# A nanobody interface with a bacterial DUF1491 protein

The target was a bacterial protein of the DUF1491 family, possibly a single domain of it.

Target sequence: MTDDRIPTEIWVTAVMRQCMTKGIPVTVAHKGAIAAGTVMVKIFVQGQGCKLLNQSRDENGNLGWMDIFDGSLVEERKADDYIRRTTSRDPDIWVVEVEDKSGANPFEGKVF

The site combined a basic helical face, bearing R77, K78, R84 and R85, with a neighbouring strand and loop that included M66, I68, F69 and D70. The binder was a nanobody of 124 residues.

Starting binder sequence: DVQLVESGGGLVQPGGSLRLSCAYSGSTDGIEELDWYRQAPGKERELVAGIERDDRTGADSTNYADSVKGRFTISRDSAKNTVYLQMNSLKPEDTAVYYCNAEVMIRRRAYDYWGQGTQVTVSS

Co-folded model of the target and the binder:
Amino acid sequence: MTDDRIPTEIWVTAVMRQCMTKGIPVTVAHKGAIAAGTVMVKIFVQGQGCKLLNQSRDENGNLGWMDIFDGSLVEERKADDYIRRTTSRDPDIWVVEVEDKSGANPFEGKVF
Amino acid sequence: DVQLVESGGGLVQPGGSLRLSCAYSGSTDGIEELDWYRQAPGKERELVAGIERDDRTGADSTNYADSVKGRFTISRDSAKNTVYLQMNSLKPEDTAVYYCNAEVMIRRRAYDYWGQGTQVTVSS
């Protein structure tokens, strides 16, 4: 019996509650598929720019996060344009925005 | 890699017009957006105008900074691999180095490529 996947909506909701408890501003910029949507995280690093992480698997199949801009912080318009293009092509993805000067991923996990 | 070469800058009087060109070459299949930026002395580089293909309609979609709306027009000729910026009703405040920028998708990541810039000077 395999029961190791929770619905994405539940996962996103839990992470948002954790952010609120820590005083980290968080919002859902795009609601995706309730059960199996993947997650993209926009991290606004105030005064520096945006990081954009996409849920993905590494070469060994381990779940983690791809840094879309490959370690660069970009102006918010470029991050938002990427989000708009991506959600237009795949409306099932979730986009969660956080504002955190540490640049930390609230969903945790390896960034590659 | 994508290479970008700007041309068409120069000295012009207030109220005048210029047309900037940006020729792009190289691995151009991944280009998602082409933009014009400008940077005046002592200021940060700022977006002037952008053009991209709208996936929903298949048509080009454009955007402009508020300071240039109605005066500047971005366009492209895909057959010539060239993007243009038509600048009308130029003001001294438009004086800057103008840069062409391409946002390119490579292996699911997004990268920026920049030209060397072309100077536009609006002075009497």

Residues are numbered sequentially along each chain, not by an antibody convention. All structures and effects on binding were computed, not measured. Each design was built from and compared with the reference, the best binder up to that point.

## CDR3 and the target's loop

The first replacement was R109E. This CDR3 arginine lay against the target's M66 and D70, formed a salt bridge with D70 and hydrogen-bonded to the backbone of D67. With R109E installed, the binder was predicted to be far inferior. No reliable pose emerged, probably because an attraction to D70 had become a repulsion.

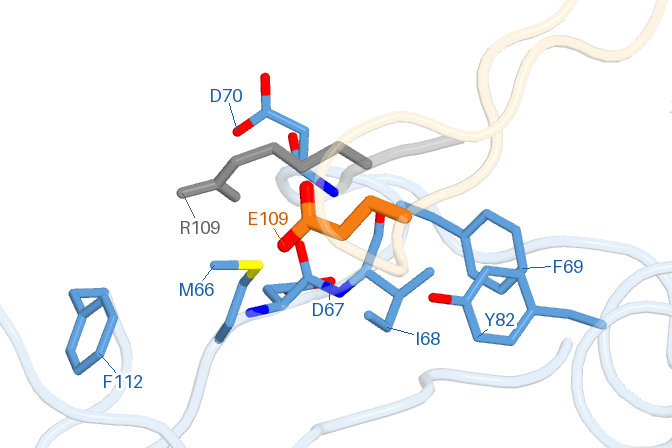
R109E (old side chain gray, new orange) laid onto the earlier pose, with target residues including M66, D67 and D70 in blue. The close-ups each come from a single predicted structure, whose polar contacts are dashed; the discussion ignores those that don't recur across predictions.

Next door, A110V replaced an alanine that touched the target's F69 and shared a backbone hydrogen bond with I68. The design was flagged as probably tighter and became the reference. Valine kept both contacts and also reached the target's Y82, suggesting that it filled spare hydrophobic space. Binder M105 meanwhile drew back from Y82.

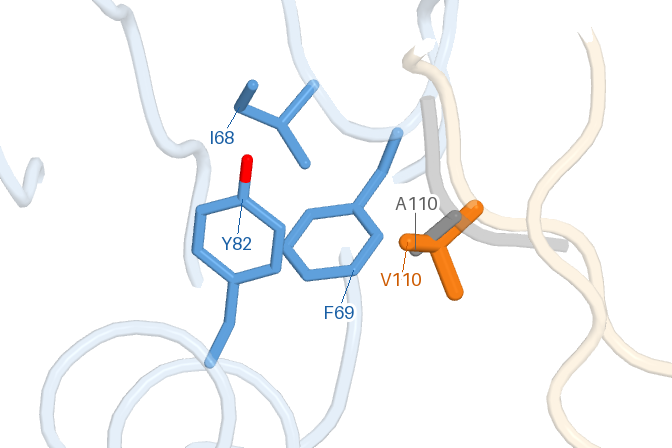
A110V beside the target's I68, F69 and Y82.

## Charged contacts across the CDRs

One design combined E33H, D55Q and R109H. In CDR1, E33 had paired with the target's R77 and R85; in CDR2, D55 had paired with R89; and R109 had paired with D70. The variant's predicted affinity was far lower. H33 and Q55 only grazed the target, while H109 retained packing and a backbone hydrogen bond. All three positions had lost their salt bridges, a likely cause that could not be pinned on any one replacement.

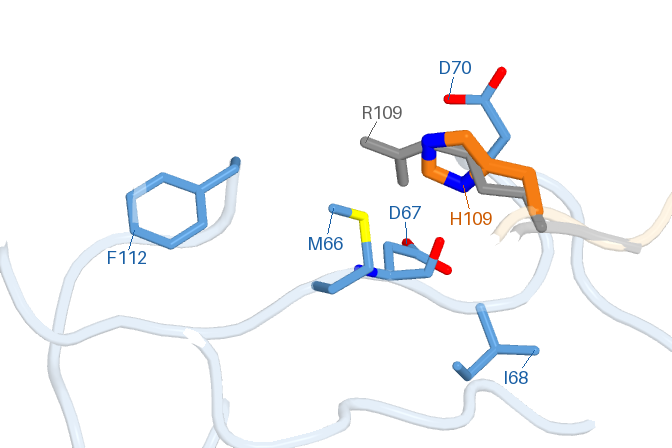
R109H near the target's M66, D67 and D70.

D55E lengthened the binder's acid facing the target's R89. The model indicated essentially unaltered binding, and the reference stood. Glutamate preserved the salt bridge and added some packing against R89, so either length of acid appeared to serve.

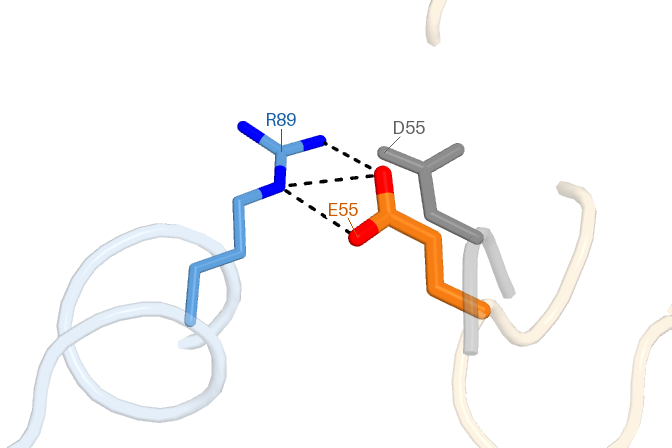
D55E with the target's R89.

R56F, N101Y and R109T were then made together. Binder R56 had skimmed the target's S88, N101 had hydrogen-bonded to K78, and R109 had held D70. With these installed, the binder was expected to be much weaker. It had no dependable pose. Losing the arginine at 109 may have contributed, but the two new aromatic rings could not be cleared of blame.

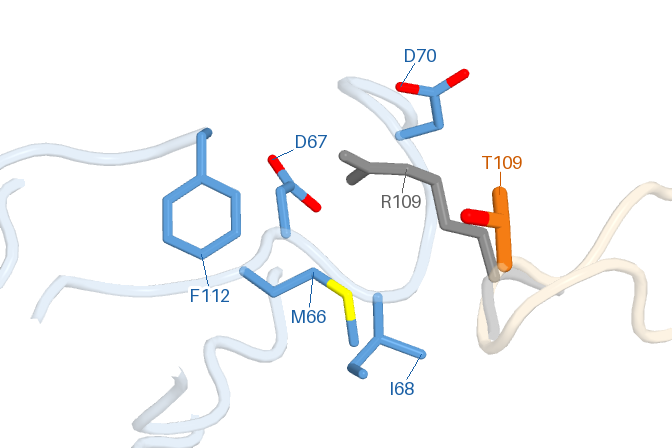
R109T laid onto the earlier pose, near the target's M66, D67 and D70.

E33K reversed a binder charge that bridged the target's R77 and R85 while lying close to D81. It was flagged as probably far looser. The complex could not be modelled with confidence. Repulsion from two arginines presumably outweighed anything lysine might gain from D81.

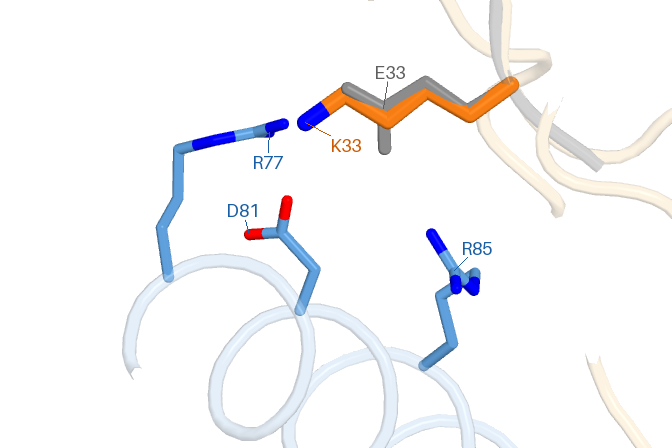
E33K laid onto the earlier pose, among the target's R77, D81 and R85.

R56K altered the CDR2 residue that just brushed the target's S88. Computed affinity seemed the same, and the reference was retained. Lysine made a hydrogen bond to the S88 backbone, but this peripheral contact apparently added little.

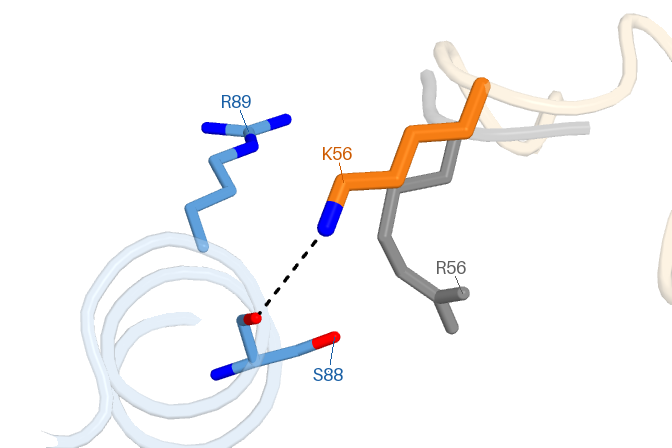
R56K beside the target's S88 and R89.

## CDR3, CDR2 and the basic helix

N101W, R109N and Y111W changed three CDR3 residues at once. N101 had contacted the target's K78, while R109 and Y111 had both engaged D70. The model indicated severely impaired binding. No credible pose was found; added bulk and the loss of a partner for D70 were both plausible causes.

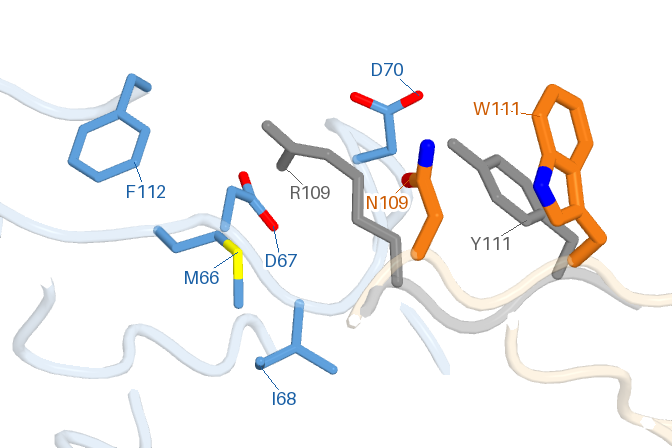
R109N and Y111W laid onto the earlier pose, near the target's M66, D67 and D70.

N101Q extended the binder amide that hydrogen-bonded to the target's K78. With it installed, the binder was predicted to be inferior. Glutamine scarcely met K78, and the framework residue Y37 stopped packing on the target's E75. The extra methylene probably put the amide out of position.

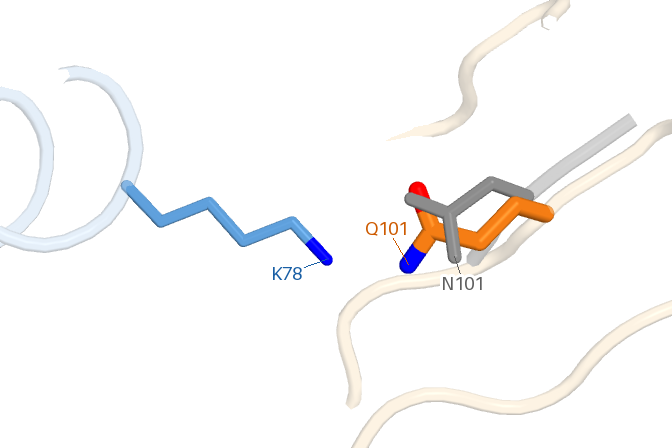
N101Q with the target's K78.

E52W replaced the CDR2 glutamate that formed salt bridges with the target's R84 and R85. The design was flagged as probably looser. Tryptophan lay against both arginines, but binder Y37 lost its packing on E75 and its hydrogen bond to R77. Contact with a large ring seemed an incomplete substitute for charge pairing.

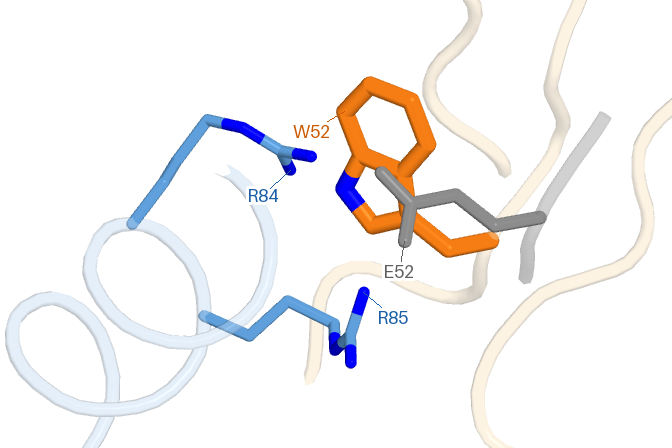
E52W against the target's R84 and R85.

D112W replaced a CDR3 aspartate that packed against the target's K78 and formed a salt bridge with it. Predicted affinity fell sharply. Tryptophan reached the target's F69 and V74, but binder D35 switched from R77 to K78, and Y37 lost its contacts with E75. The bulky indole may have gained its packing by displacing neighbouring parts of the interface.

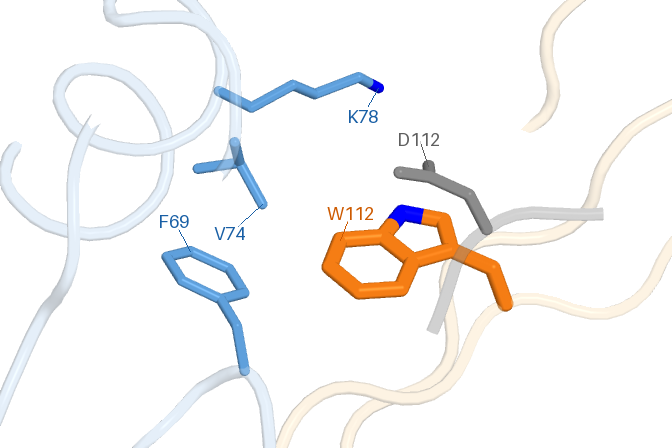
D112W near the target's F69, V74 and K78.

The following design carried D35E, N101T and M105V. Binder D35 had paired with the target's R77, N101 had bonded to K78, and M105 had only a glancing contact with Y82. Modelled binding was greatly impaired. E35 turned to K78, T101 made no lasting contact, and V105 remained marginal. Binder Y37 again let go of E75. The polar network seemed sensitive to side-chain length, although the replacements were not separated.

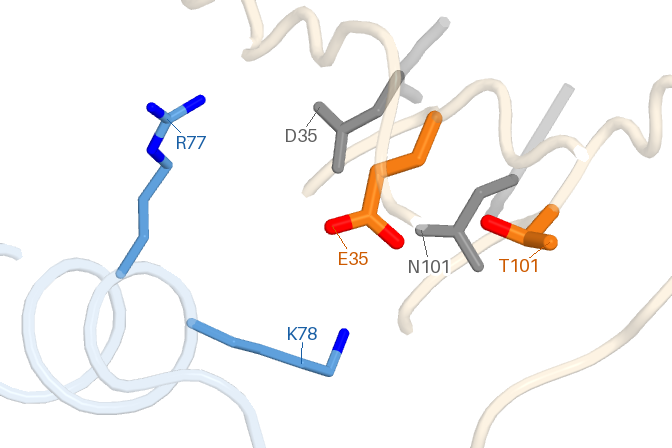
D35E and N101T near the target's R77 and K78.

## The two flanks of the site

R108M changed a CDR3 arginine that hydrogen-bonded to the target's S56 and rested on M66. The resulting binder was expected to be weaker. Methionine preserved the M66 packing but not the hydrogen bond, suggesting that the arginine's polar tip contributed as well as its stem.

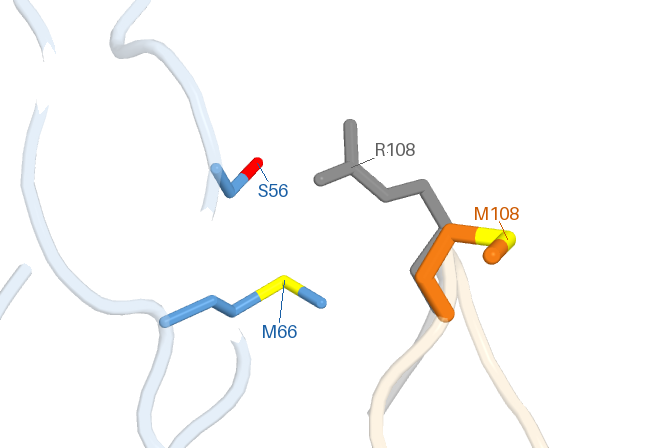
R108M with the target's S56 and M66.

On the opposite flank, E52S shortened the binder residue that paired with the target's R84 and R85. It was flagged as probably much looser. Serine made no stable contact, and binder Y37 lost its bond to R77. Tryptophan had at least offered packing here; serine supplied neither packing nor charge, which may explain the larger penalty.

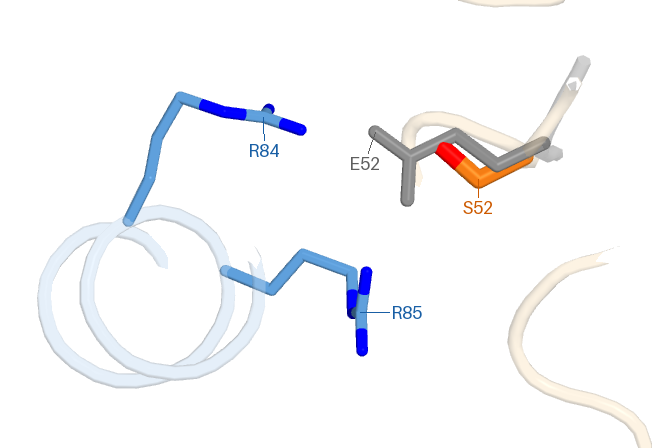
E52S near the target's R84 and R85.

D29S and E32L in CDR1 were combined with R56K. Binder D29 had no steady partner, E32 paired with the target's R89, and R56 lightly touched S88. The variant's computed affinity was higher, and it became the reference. L32 packed against the target's R85, while S29 and K56 made no persistent contact. Since R56K alone had been neutral, the CDR1 changes were the likelier source. Leucine may have suited the aliphatic stem of R85, but its effect was never isolated.

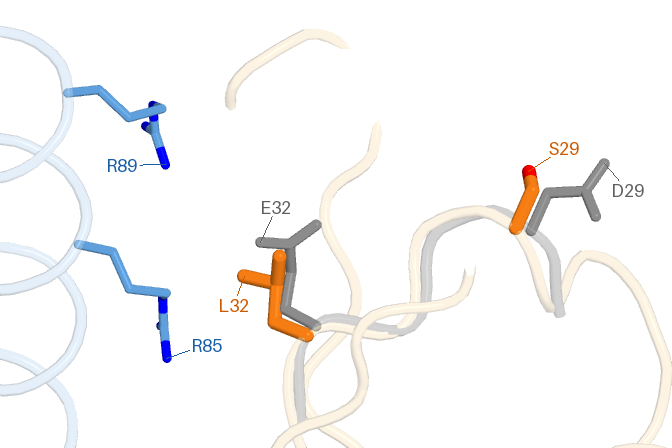
E32L and D29S, with the target's R85 and R89.

E52D, R108W and R109W altered both flanks. E52 had bridged the target's R84 and R85, R108 had met S56 and M66, and R109 had engaged M66, D70 and the backbones of D67 and target F112. The model indicated far poorer binding. It gave no trustworthy pose, perhaps because the shorter acid lacked reach or the tryptophans could not reproduce the arginines' polar contacts.

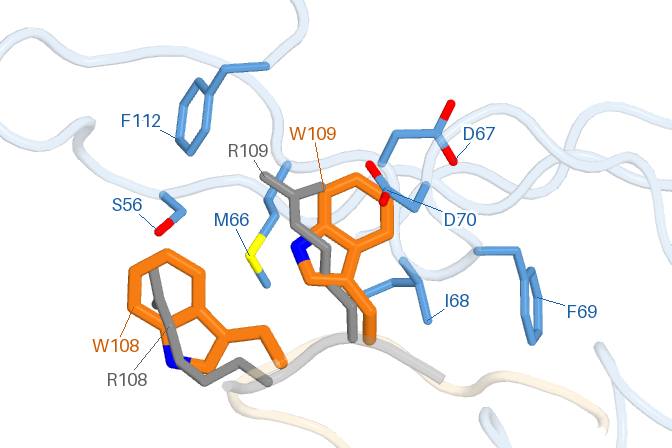
R108W and R109W laid onto the earlier pose, near the target's S56, M66 and D70.

## The C-terminal end of CDR3

Y111K replaced a binder tyrosine that both packed on and hydrogen-bonded to the target's D70. With lysine installed, the binder was predicted to be inferior. Despite its complementary charge, K111 formed no sustained contact. The rigid ring probably held a hydrogen-bonding group in place better than a flexible chain could.

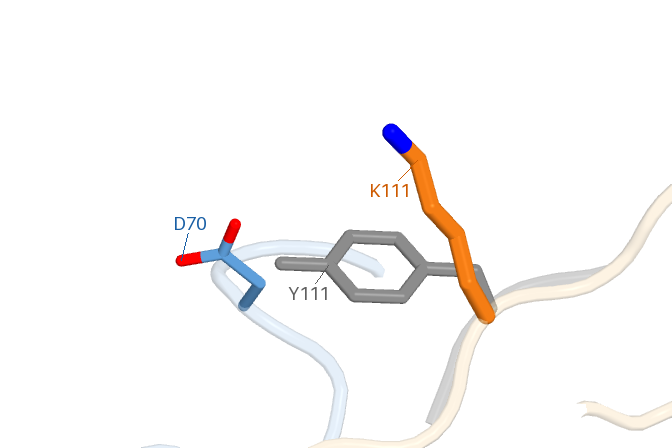
Y111K with the target's D70.

D112F replaced the binder aspartate paired with the target's K78. The design was flagged as probably tighter and became the reference. Phenylalanine packed against the target's F69, V74 and K78. Binder N101 lost its bond to K78, but E33, D35 and E103 all gained salt bridges with that lysine. Unlike tryptophan, tested in an earlier background, the smaller ring appeared to fit without disturbing the contacts of D35 with R77 or of Y37 with E75.

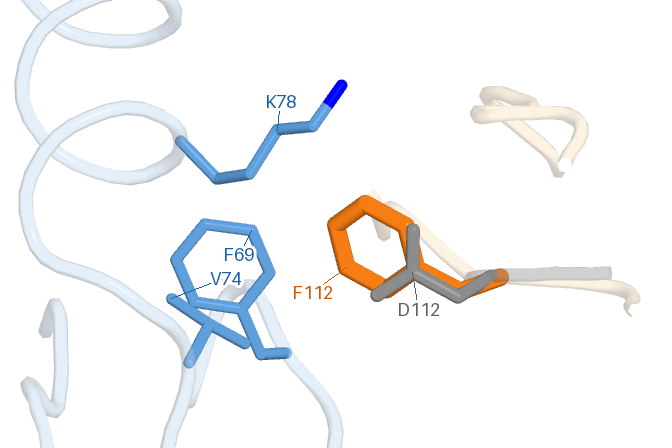
D112F near the target's F69, V74 and K78.

## The complete interface

The best design carried D29S, E32L, R56K, A110V and D112F. It had a confidently modelled interface and was predicted to bind far better than the starting nanobody.

Final binder sequence: DVQLVESGGGLVQPGGSLRLSCAYSGSTSGILELDWYRQAPGKERELVAGIERDDKTGADSTNYADSVKGRFTISRDSAKNTVYLQMNSLKPEDTAVYYCNAEVMIRRRVYFYWGQGTQVTVSS

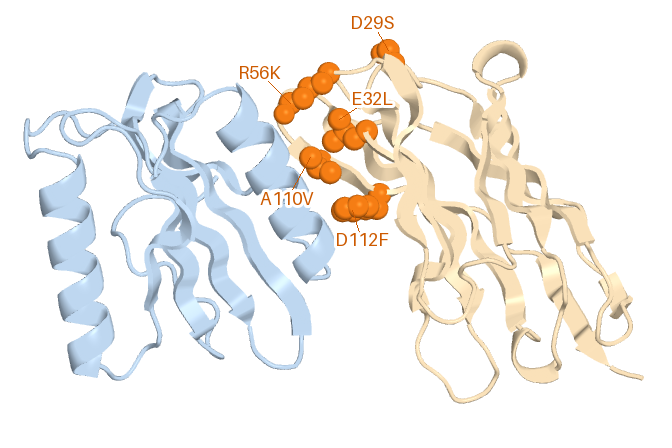
The final complex, with the target pale blue, the binder pale orange and side chains that differ from the start as orange spheres.

Against the target's basic helix, the predictions favored acids at binder positions 33 and 52. D35 and E103 completed that network and framework Y37 bonded to E75 and R77, although none of these three was varied alone. Asparagine was preferred to glutamine at 101, while 55 and 56 tolerated conservative changes. Leucine at 32 was favored only as part of a combination.

Along the target's strand and loop, the predictions favored arginines at binder positions 108 and 109 and tyrosine at 111, supplying both packing and polar contacts around S56, M66 and D70. The hydrophobic surface around the target's F69 suited valine at 110 and phenylalanine at 112.

The changes to avoid were charge reversal at binder position 33 or 109, loss of the acid at 52, methionine at 108, lysine at 111 and a ring as large as tryptophan at 112. Added hydrophobic contact improved predicted binding where the surrounding polar network remained largely intact.